# Varying a nanobody against a DUF6869 domain

How does a binder grip a surface where acidic side chains sit among leucines, a tryptophan and the occasional arginine? Covering hydrophobic groups is generally favorable, but taking water away from a neighboring charge is costly unless a partner is supplied. That is the problem posed by a patch of helices and loops on a DUF6869 domain-containing protein from Rhodobacterales.

All structures and binding outcomes here are computer predictions, reflecting a model's judgment of the interface rather than any measurement.

The target sequence: MIPRATVAAALDLPADTDALPEGDLPVDRLARRMLDAMARPDTDETNLWTLDLFHHLCRSAPDLALDTVLAMLDAAPDSAAEIGAGPLTDLMTASGAEVIDRIEGDDRPALTDALREVDATTFEHPFLRARIEAAQG

The starting nanobody, 117 residues long: EVQLVESGGGLVQPGRSLTLSCAASGSTISGAPMGWYRQAPGKQRELVAAIDPKRISYADSVKGRFTISRDNAKNSIYLQMNSLRPEDTALYYCARGNYYEGTYDYWGQGTQVTVSS

Predicted starting complex, target first:
């Protein structure tokens, strides 16, 4: 669950906005909306907010961002390459050190496939880079 | 219940301008994703312009000619349409979205724009 206040802050909305439903945002819901945005980037303007929220989570709540990536992979394993090249790369770039332990402990084949799209050579920290490369297999 | 009422359509000559308005009632539009869509006879409904607090976007066919804006004090959005062409002829709809649902949940009845000599 992503706190409603976190969603509002990420989208520059006041806490009492009626543009958001009551309650927290389920991670599975965000994952679905992100997949929708990836499938129709030119014609589905109602899902572009997911990029704003996801990038906020990458910096402020990396575990929730990883939960979201994992939910995307569970829902659409055939899209692992796109998920790896987009949101997983953004997460690793922003907060890879905070999530790498969880990534190493996860055995989803779709996560390994997604990780292969992350360009490890862009990471300056040599220990993080080596761990990413090892997780890519 | 949110209601959206479009106005400002009409018959105009090519090259002229129109301003469409969409007045919302039943809740504030502040912060909500809003958009203008159009549908010509026999064609699918298509996005014209969209606005939320972080971005504005336009269909390629209207970039540089149309401008969307929001006035939260009047609970309204607008579409300024310049350099109108016959292919802009359509029924224009205002829509309000819901971030979590990924769709526009509320639609107006539409206002007709006809561009003809």
């Amino acid at each position: 669950m992503i706190p409603r206040a976190t969603v509002a802050a990420a989208l520059d909305l006041p806490a009492d906005t009626d543009a958001l439903p009551e309650g927290d945002l389920p991670v599975d819901r965000l994952a679905r909306r992100m997949l929708d945005a990836m499938a129709r980037p030119d014609t589905d303007e109602t899902n572009l907010w997911t990029l704003d929220l996801f990038h906020h989570l990458c910096r402020s709540a990396p575990d929730l961002a990883l939960d979201t990536v994992l939910a995307m992979l569970d829902a659409a394993p055939d899209s692992a390459a796109e998920i790896g090249a987009g949101p997983l790369t953004d997460l690793m770039t922003a907060s890879g050190a905070e999530v790498i332990d969880r990534i190493e402990g996860d055995d989803r084949p779709a996560l390994t496939d997604a990780l292969r799209e992350v360009d490890a050579t862009t990471f300056e920290h040599p220990f993080l880079r080596a761990r990413i490369e090892a997780a890519q297999g | 219940e949110v209601q959206l009422v479009e106005s400002g359509g009409g018959l105009v000559q090519p090259g002229r301008s129109l301003t469409l308005s969409c007045a919302a009632s039943g809740s504030t539009i502040s912060g909500a994703p809003m958009g203008w869509y159009r549908q010509a006879p026999g064609k699918q409904r298509e996005l014209v312009a969209a606005i939320d607090p972080k971005r504005i976007s336009y269909a390629d066919s209207v970039k540089g000619r149309f401008t969307i804006s929001r006035d939260n004090a009047k609970n309204s959005i607008y579409l300024q349409m310049n350099s109108l062409r016959p292919e802009d002829t359509a029924l224009y709809y205002c829509a309000r979205g819901n971030y979590y649902e990924g769709t526009y949940d509320y639609w107006g009845q539409g206002t007709q724009v006809t561009v003809s000599s």

Numbering runs sequentially along each chain and follows no antibody scheme. CDR1, CDR2 and CDR3 are the nanobody's binding loops. Each trial makes one replacement in the baseline, the best design so far, and is compared with it.

## S57I

Binder S57, in CDR2, hydrogen-bonds to target E45. What happens to binding with isoleucine here?

Predicted binding increases, and S57I joins the baseline. I57 rests against target L48, while binder Y37 picks up a hydrogen bond to target E45. The likely benefit is added hydrophobic contact that still leaves the glutamate a polar partner.

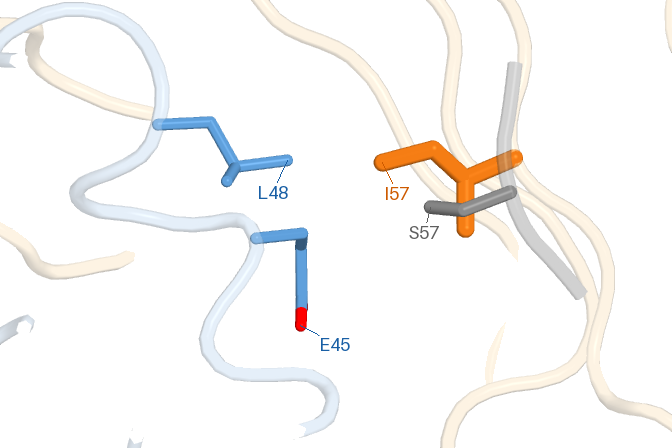
S57I beside target E45 and L48, with the old side chain in gray, the new one in orange and target residues in blue. Throughout, dashed lines are the polar contacts of just the one model drawn; the text follows the consensus of the predictions, so the two can differ.

## G102Q

In CDR3, the backbone of binder G102 hydrogen-bonds to target T46. Is glutamine harmful or helpful to the complex?

Very harmful, the model predicts, so glycine stays. The variant cannot be reliably placed on the target, leaving no contacts to interpret. A long polar side chain may be hard to accommodate where the backbone comes so close.

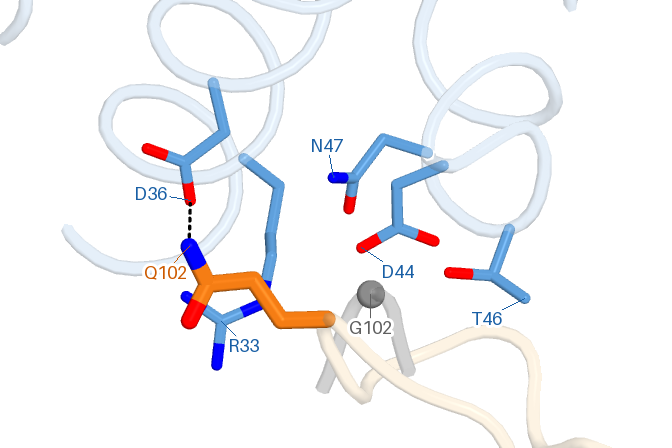
G102Q with target R33, D36, D44, T46 and N47.

## R55Y

Binder R55, in CDR2, lies against target L48 and forms a salt bridge with target D52. Is binding enhanced by the R55Y variant?

No, predicted binding is greatly diminished, and the baseline keeps arginine. No trustworthy bound arrangement emerges. Tyrosine could cover a leucine, but it has no positive charge for the aspartate, which plausibly explains the loss.

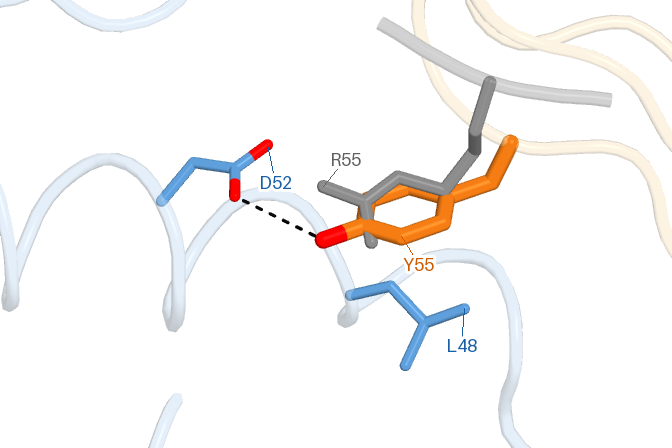
R55Y next to target L48 and D52.

## P33K

Binder P33, in CDR1, has no consistent contact with the target. Does replacing it with lysine damage binding?

It doesn't; predicted binding improves, and P33K is carried forward alongside S57I. Binder K33 forms a salt bridge with target E45 and leans on target T46. Lysine's reach and charge seem to turn an idle position into a useful one.

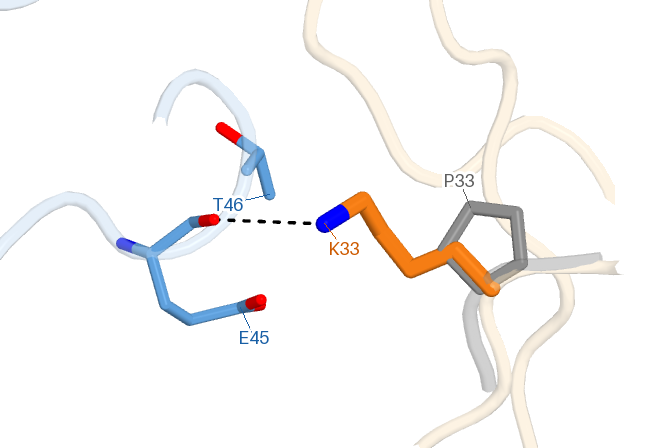
P33K with target E45 and T46.

## I57Y

In the current baseline, binder I57 only grazes target E45 and L48. What happens to binding when the binder carries the larger tyrosine?

Predicted binding probably deteriorates, so isoleucine remains. Y57 lies against target E45, and binder S27 and R96 gain hydrogen bonds to target D18. However, binder Y37 loses its bond to E45, and binder Y100 loses contact with target V7 and W49. The ring may shift how the nanobody sits, at a cost to packing elsewhere.

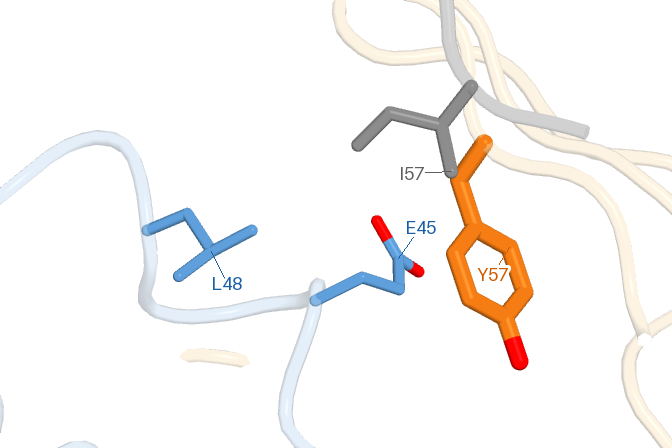
I57Y near target E45 and L48.

## R96W

Binder R96, in CDR3, makes only glancing contact with target D18 and A19. If tryptophan is introduced, how does binding respond?

Computed binding decreases, and the replacement is dropped. W96 finds no lasting partner. Binder N98 and Y99 gain some packing, but the losses include the salt bridge from binder K33 and the hydrogen bond from binder Y104, both to target E45. A flexible cation probably suits the neighborhood of an aspartate better than a bulky neutral ring.

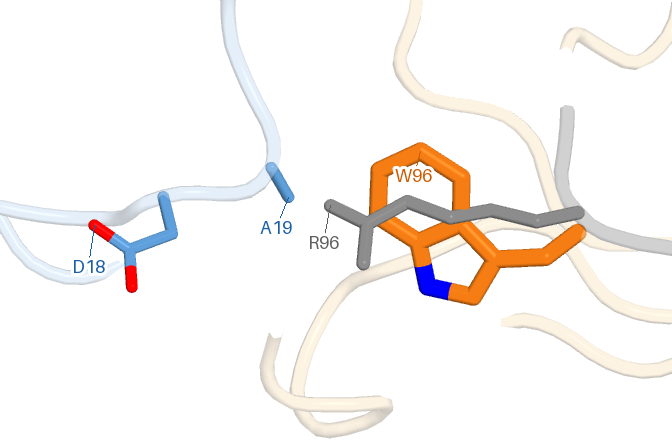
R96W alongside target D18 and A19.

## G102I

Binder G102 holds target T46 through a backbone hydrogen bond. Does the branched, hydrophobic isoleucine help or harm the complex?

Neither; the prediction is roughly neutral, and the baseline retains glycine. I102 preserves the backbone bond and touches target R33, D36 and N47. Neighboring CDR3 residues also gain contacts, while binder K33 loses its salt bridge to target E45. The gains and costs appear to cancel.

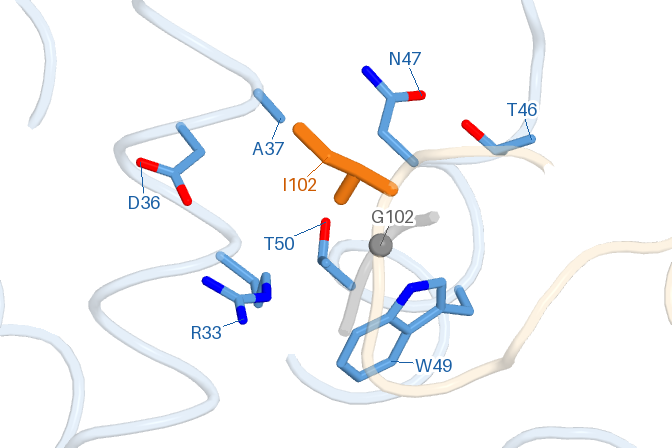
G102I among target R33, D36, A37, T46, N47, W49 and T50.

## K54H

Binder K54, in CDR2, contacts target L11, D12 and D52, forming a salt bridge with D12. Does histidine enhance binding?

No, modelled binding is diminished, and lysine stays. H54 touches the same residues and hydrogen-bonds to target D52, but the salt bridge disappears, as does contact between binder Y100 and target W49. Shorter and mostly uncharged at neutral pH, histidine is probably a poorer match for these aspartates.

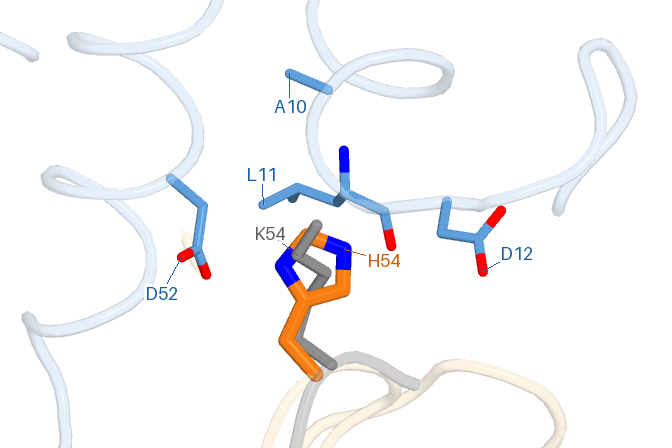
K54H with target A10, L11, D12 and D52.

## G102F

Binder G102 still meets target T46 through its backbone. Does phenylalanine at this position damage binding?

It does; predicted binding suffers, and the baseline is unchanged. F102 loses the backbone bond and makes no stable contact in return. Binder S27 and R96 gain polar contacts with target D18, but target E45 loses its salt bridge to binder K33 and its packing against binder Y104. The ring seems to disturb the loop without finding a place of its own.

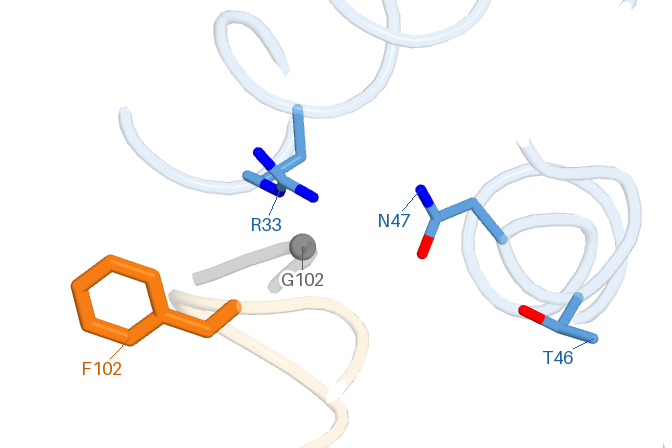
G102F near target R33, T46 and N47.

## S30F

Binder S30, in CDR1, just brushes target T17 and A19. What becomes of binding when the binder carries S30F?

It probably deteriorates, according to the prediction, so serine is kept. F30 reaches target P14, and the contacts do not explain the decline. An extra hydrophobic contact is not automatically a gain.

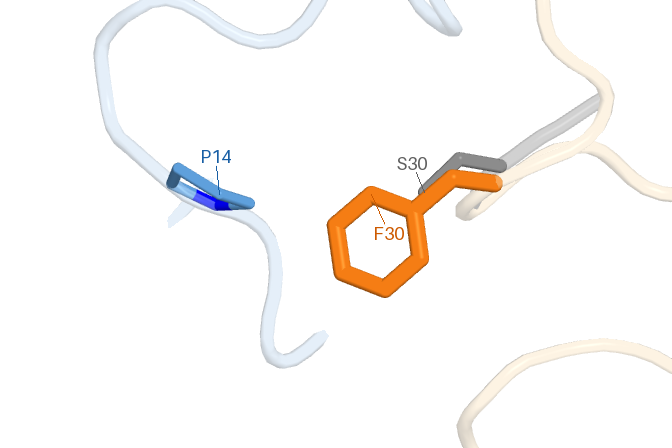
S30F beside target P14.

## R55E

Binder R55 rests on target L48 and pairs its charge with target D52. What happens to binding if glutamate takes its place?

Predicted binding decreases sharply, and arginine remains. The model settles on no convincing complex. Glutamate would face the aspartate with a like charge, and together with R55Y this suggests that the positive charge matters here.

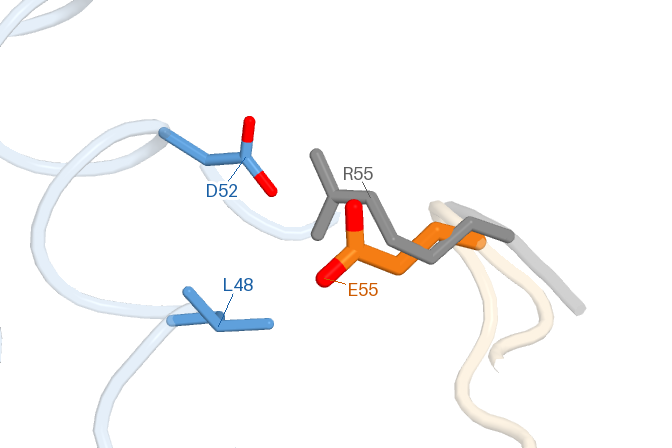
R55E with target L48 and D52.

## Y99L

Binder Y99, in CDR3, nestles among target L11, A19, L20 and W49, and its backbone hydrogen-bonds to W49. Is leucine harmful or helpful here?

Harmful, by a large predicted margin, so tyrosine stays. L99 keeps the backbone bond but packs only against target W49. Binder K33 and Y104 also lose their polar links to target E45. Hydrophobicity alone is apparently insufficient, and spanning this patch seems to take the reach and breadth of the ring.

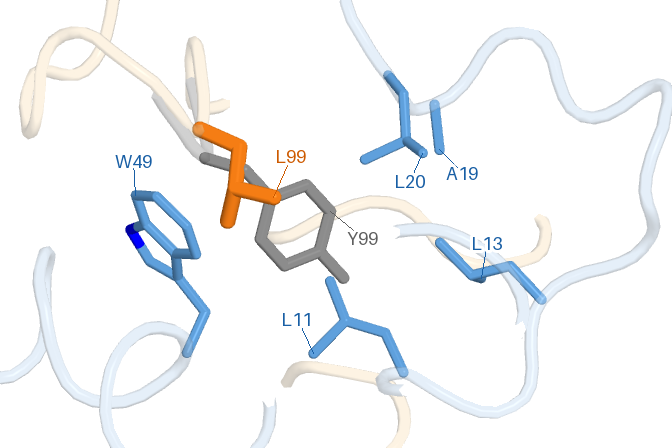
Y99L among target L11, L13, A19, L20 and W49.

## Y104N

Binder Y104, in CDR3, covers target E45 and T46 and hydrogen-bonds to E45. Is binding enhanced by the smaller asparagine?

No, it is predicted to diminish, and the replacement is set aside. N104 has no persistent contact, and binder K33 trades its salt bridge with target E45 for a hydrogen bond to the backbone of target T46. Losing the ring's packing surface is the likely cost.

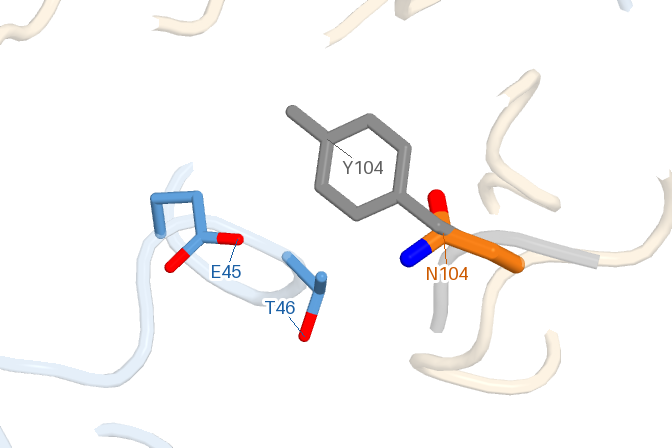
Y104N next to target E45 and T46.

## Y104W

The same binder tyrosine, with its hydrogen bond to target E45 and its ring against E45 and T46, now becomes tryptophan. Does this damage binding?

It doesn't; computed binding improves, and Y104W joins S57I and P33K in the baseline. W104 sits against target T46. New hydrogen bonds link binder S27 to target D18, binder K33 to the backbone of target T46, and binder K54 to the backbone of target A10.

Meanwhile, target E45 loses its contacts with binder K33, Y37, L47 and position 104. A broad ring on T46 and the new hydrogen bonds may outweigh those losses. Binder K33 makes the same switch in Y104N, so that switch alone is unlikely to explain the gain.

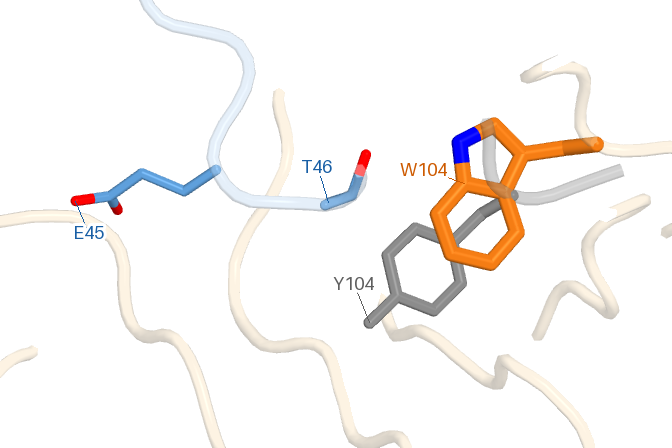
Y104W with target E45 and T46.

## G102I alongside Y104W

With W104 in place, binder G102 only skims target R33 and N47. What happens to binding when this baseline carries G102I?

Predicted binding probably deteriorates, and severely, so glycine is retained. I102 again touches target R33, D36 and N47, and binder Y99 and E101 gain contacts. But CDR2 loosens: binder P53 leaves target L13, and binder K54 and R55 lose their hydrogen bonds to the backbones of target A10 and L48.

Perhaps added bulk at both 102 and 104 prevents CDR2 and CDR3 from seating together. A replacement that is neutral in one background can be costly in another.

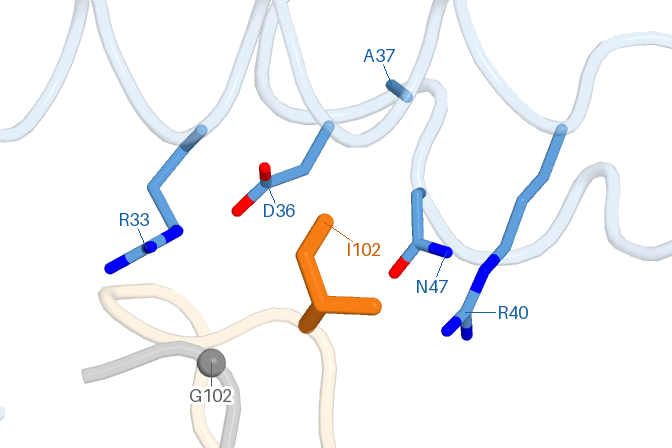
G102I with target R33, D36, A37, R40 and N47.

## I57K

Binder I57 now lies against target E45 and T46. What does introducing lysine beside this acidic loop do to binding?

Modelled binding decreases greatly, and isoleucine stays. K57 touches target E45 and hydrogen-bonds to the backbone of target D42, but forms no salt bridge. Some contacts appear elsewhere, while binder E101 loses its backbone bond to target R33. The contacts hardly explain so large a drop, though partly burying an unpaired charge could contribute.

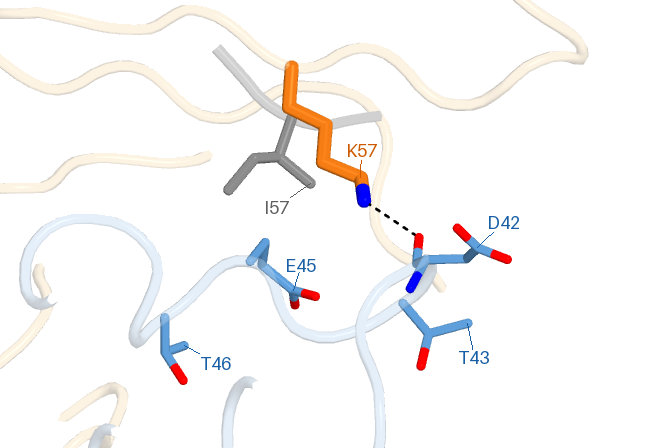
I57K near target D42, T43, E45 and T46.

## K33S

Binder K33 runs along target T46 and hydrogen-bonds to its backbone. Is shortening it to serine harmful or helpful?

Strongly harmful in the prediction, and lysine is kept. The model gives no dependable placement for this variant. Serine can donate a hydrogen bond, but it is probably too short to reach the same partner or supply the same packing.

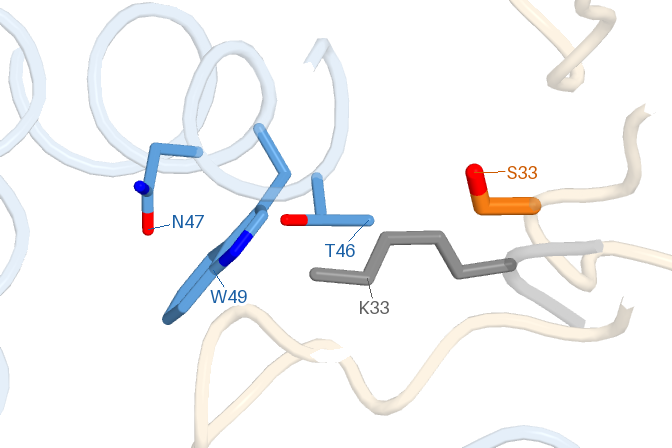
K33S with target T46, N47 and W49.

## P33K+S57I+Y104W

The best design overall carries P33K+S57I+Y104W. It is predicted to bind far better than the starting nanobody, and its interface is modelled with confidence.

Its sequence: EVQLVESGGGLVQPGRSLTLSCAASGSTISGAKMGWYRQAPGKQRELVAAIDPKRIIYADSVKGRFTISRDNAKNSIYLQMNSLRPEDTALYYCARGNYYEGTWDYWGQGTQVTVSS

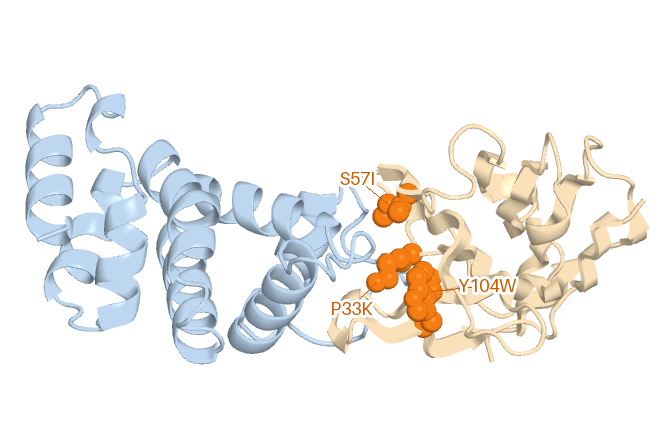
The whole final complex, with the target in pale blue, the binder in pale orange and the side chains of P33K+S57I+Y104W as orange spheres.

## What this target wants from a binder

The predictions favor an aromatic CDR3. Binder Y99 spans target L11, A19, L20 and W49, while position 104 does best with a large ring against target T46, tryptophan ahead of tyrosine. Binder Y100 covers target P21, D24 and L25, and binder E101 pairs with target R29, although neither position is varied here.

Around these, the predictions favor long, positively charged side chains with specific partners: binder K54 with target D12, R55 with target D52, K33 with the backbone of target T46, and R96 with the backbone of target D18. Positive charge does not suit every spot near an acid, however. At binder position 57, the compact, hydrophobic isoleucine outperforms serine, tyrosine and lysine.

The changes to avoid, on this computed evidence, are removing those cations, shrinking binder residues 99 or 104, and adding large rings at binder positions 30, 57, 96 or 102. Position 102 is safest as glycine, since no tested side chain improves on it and even isoleucine is tolerated only before W104 is present.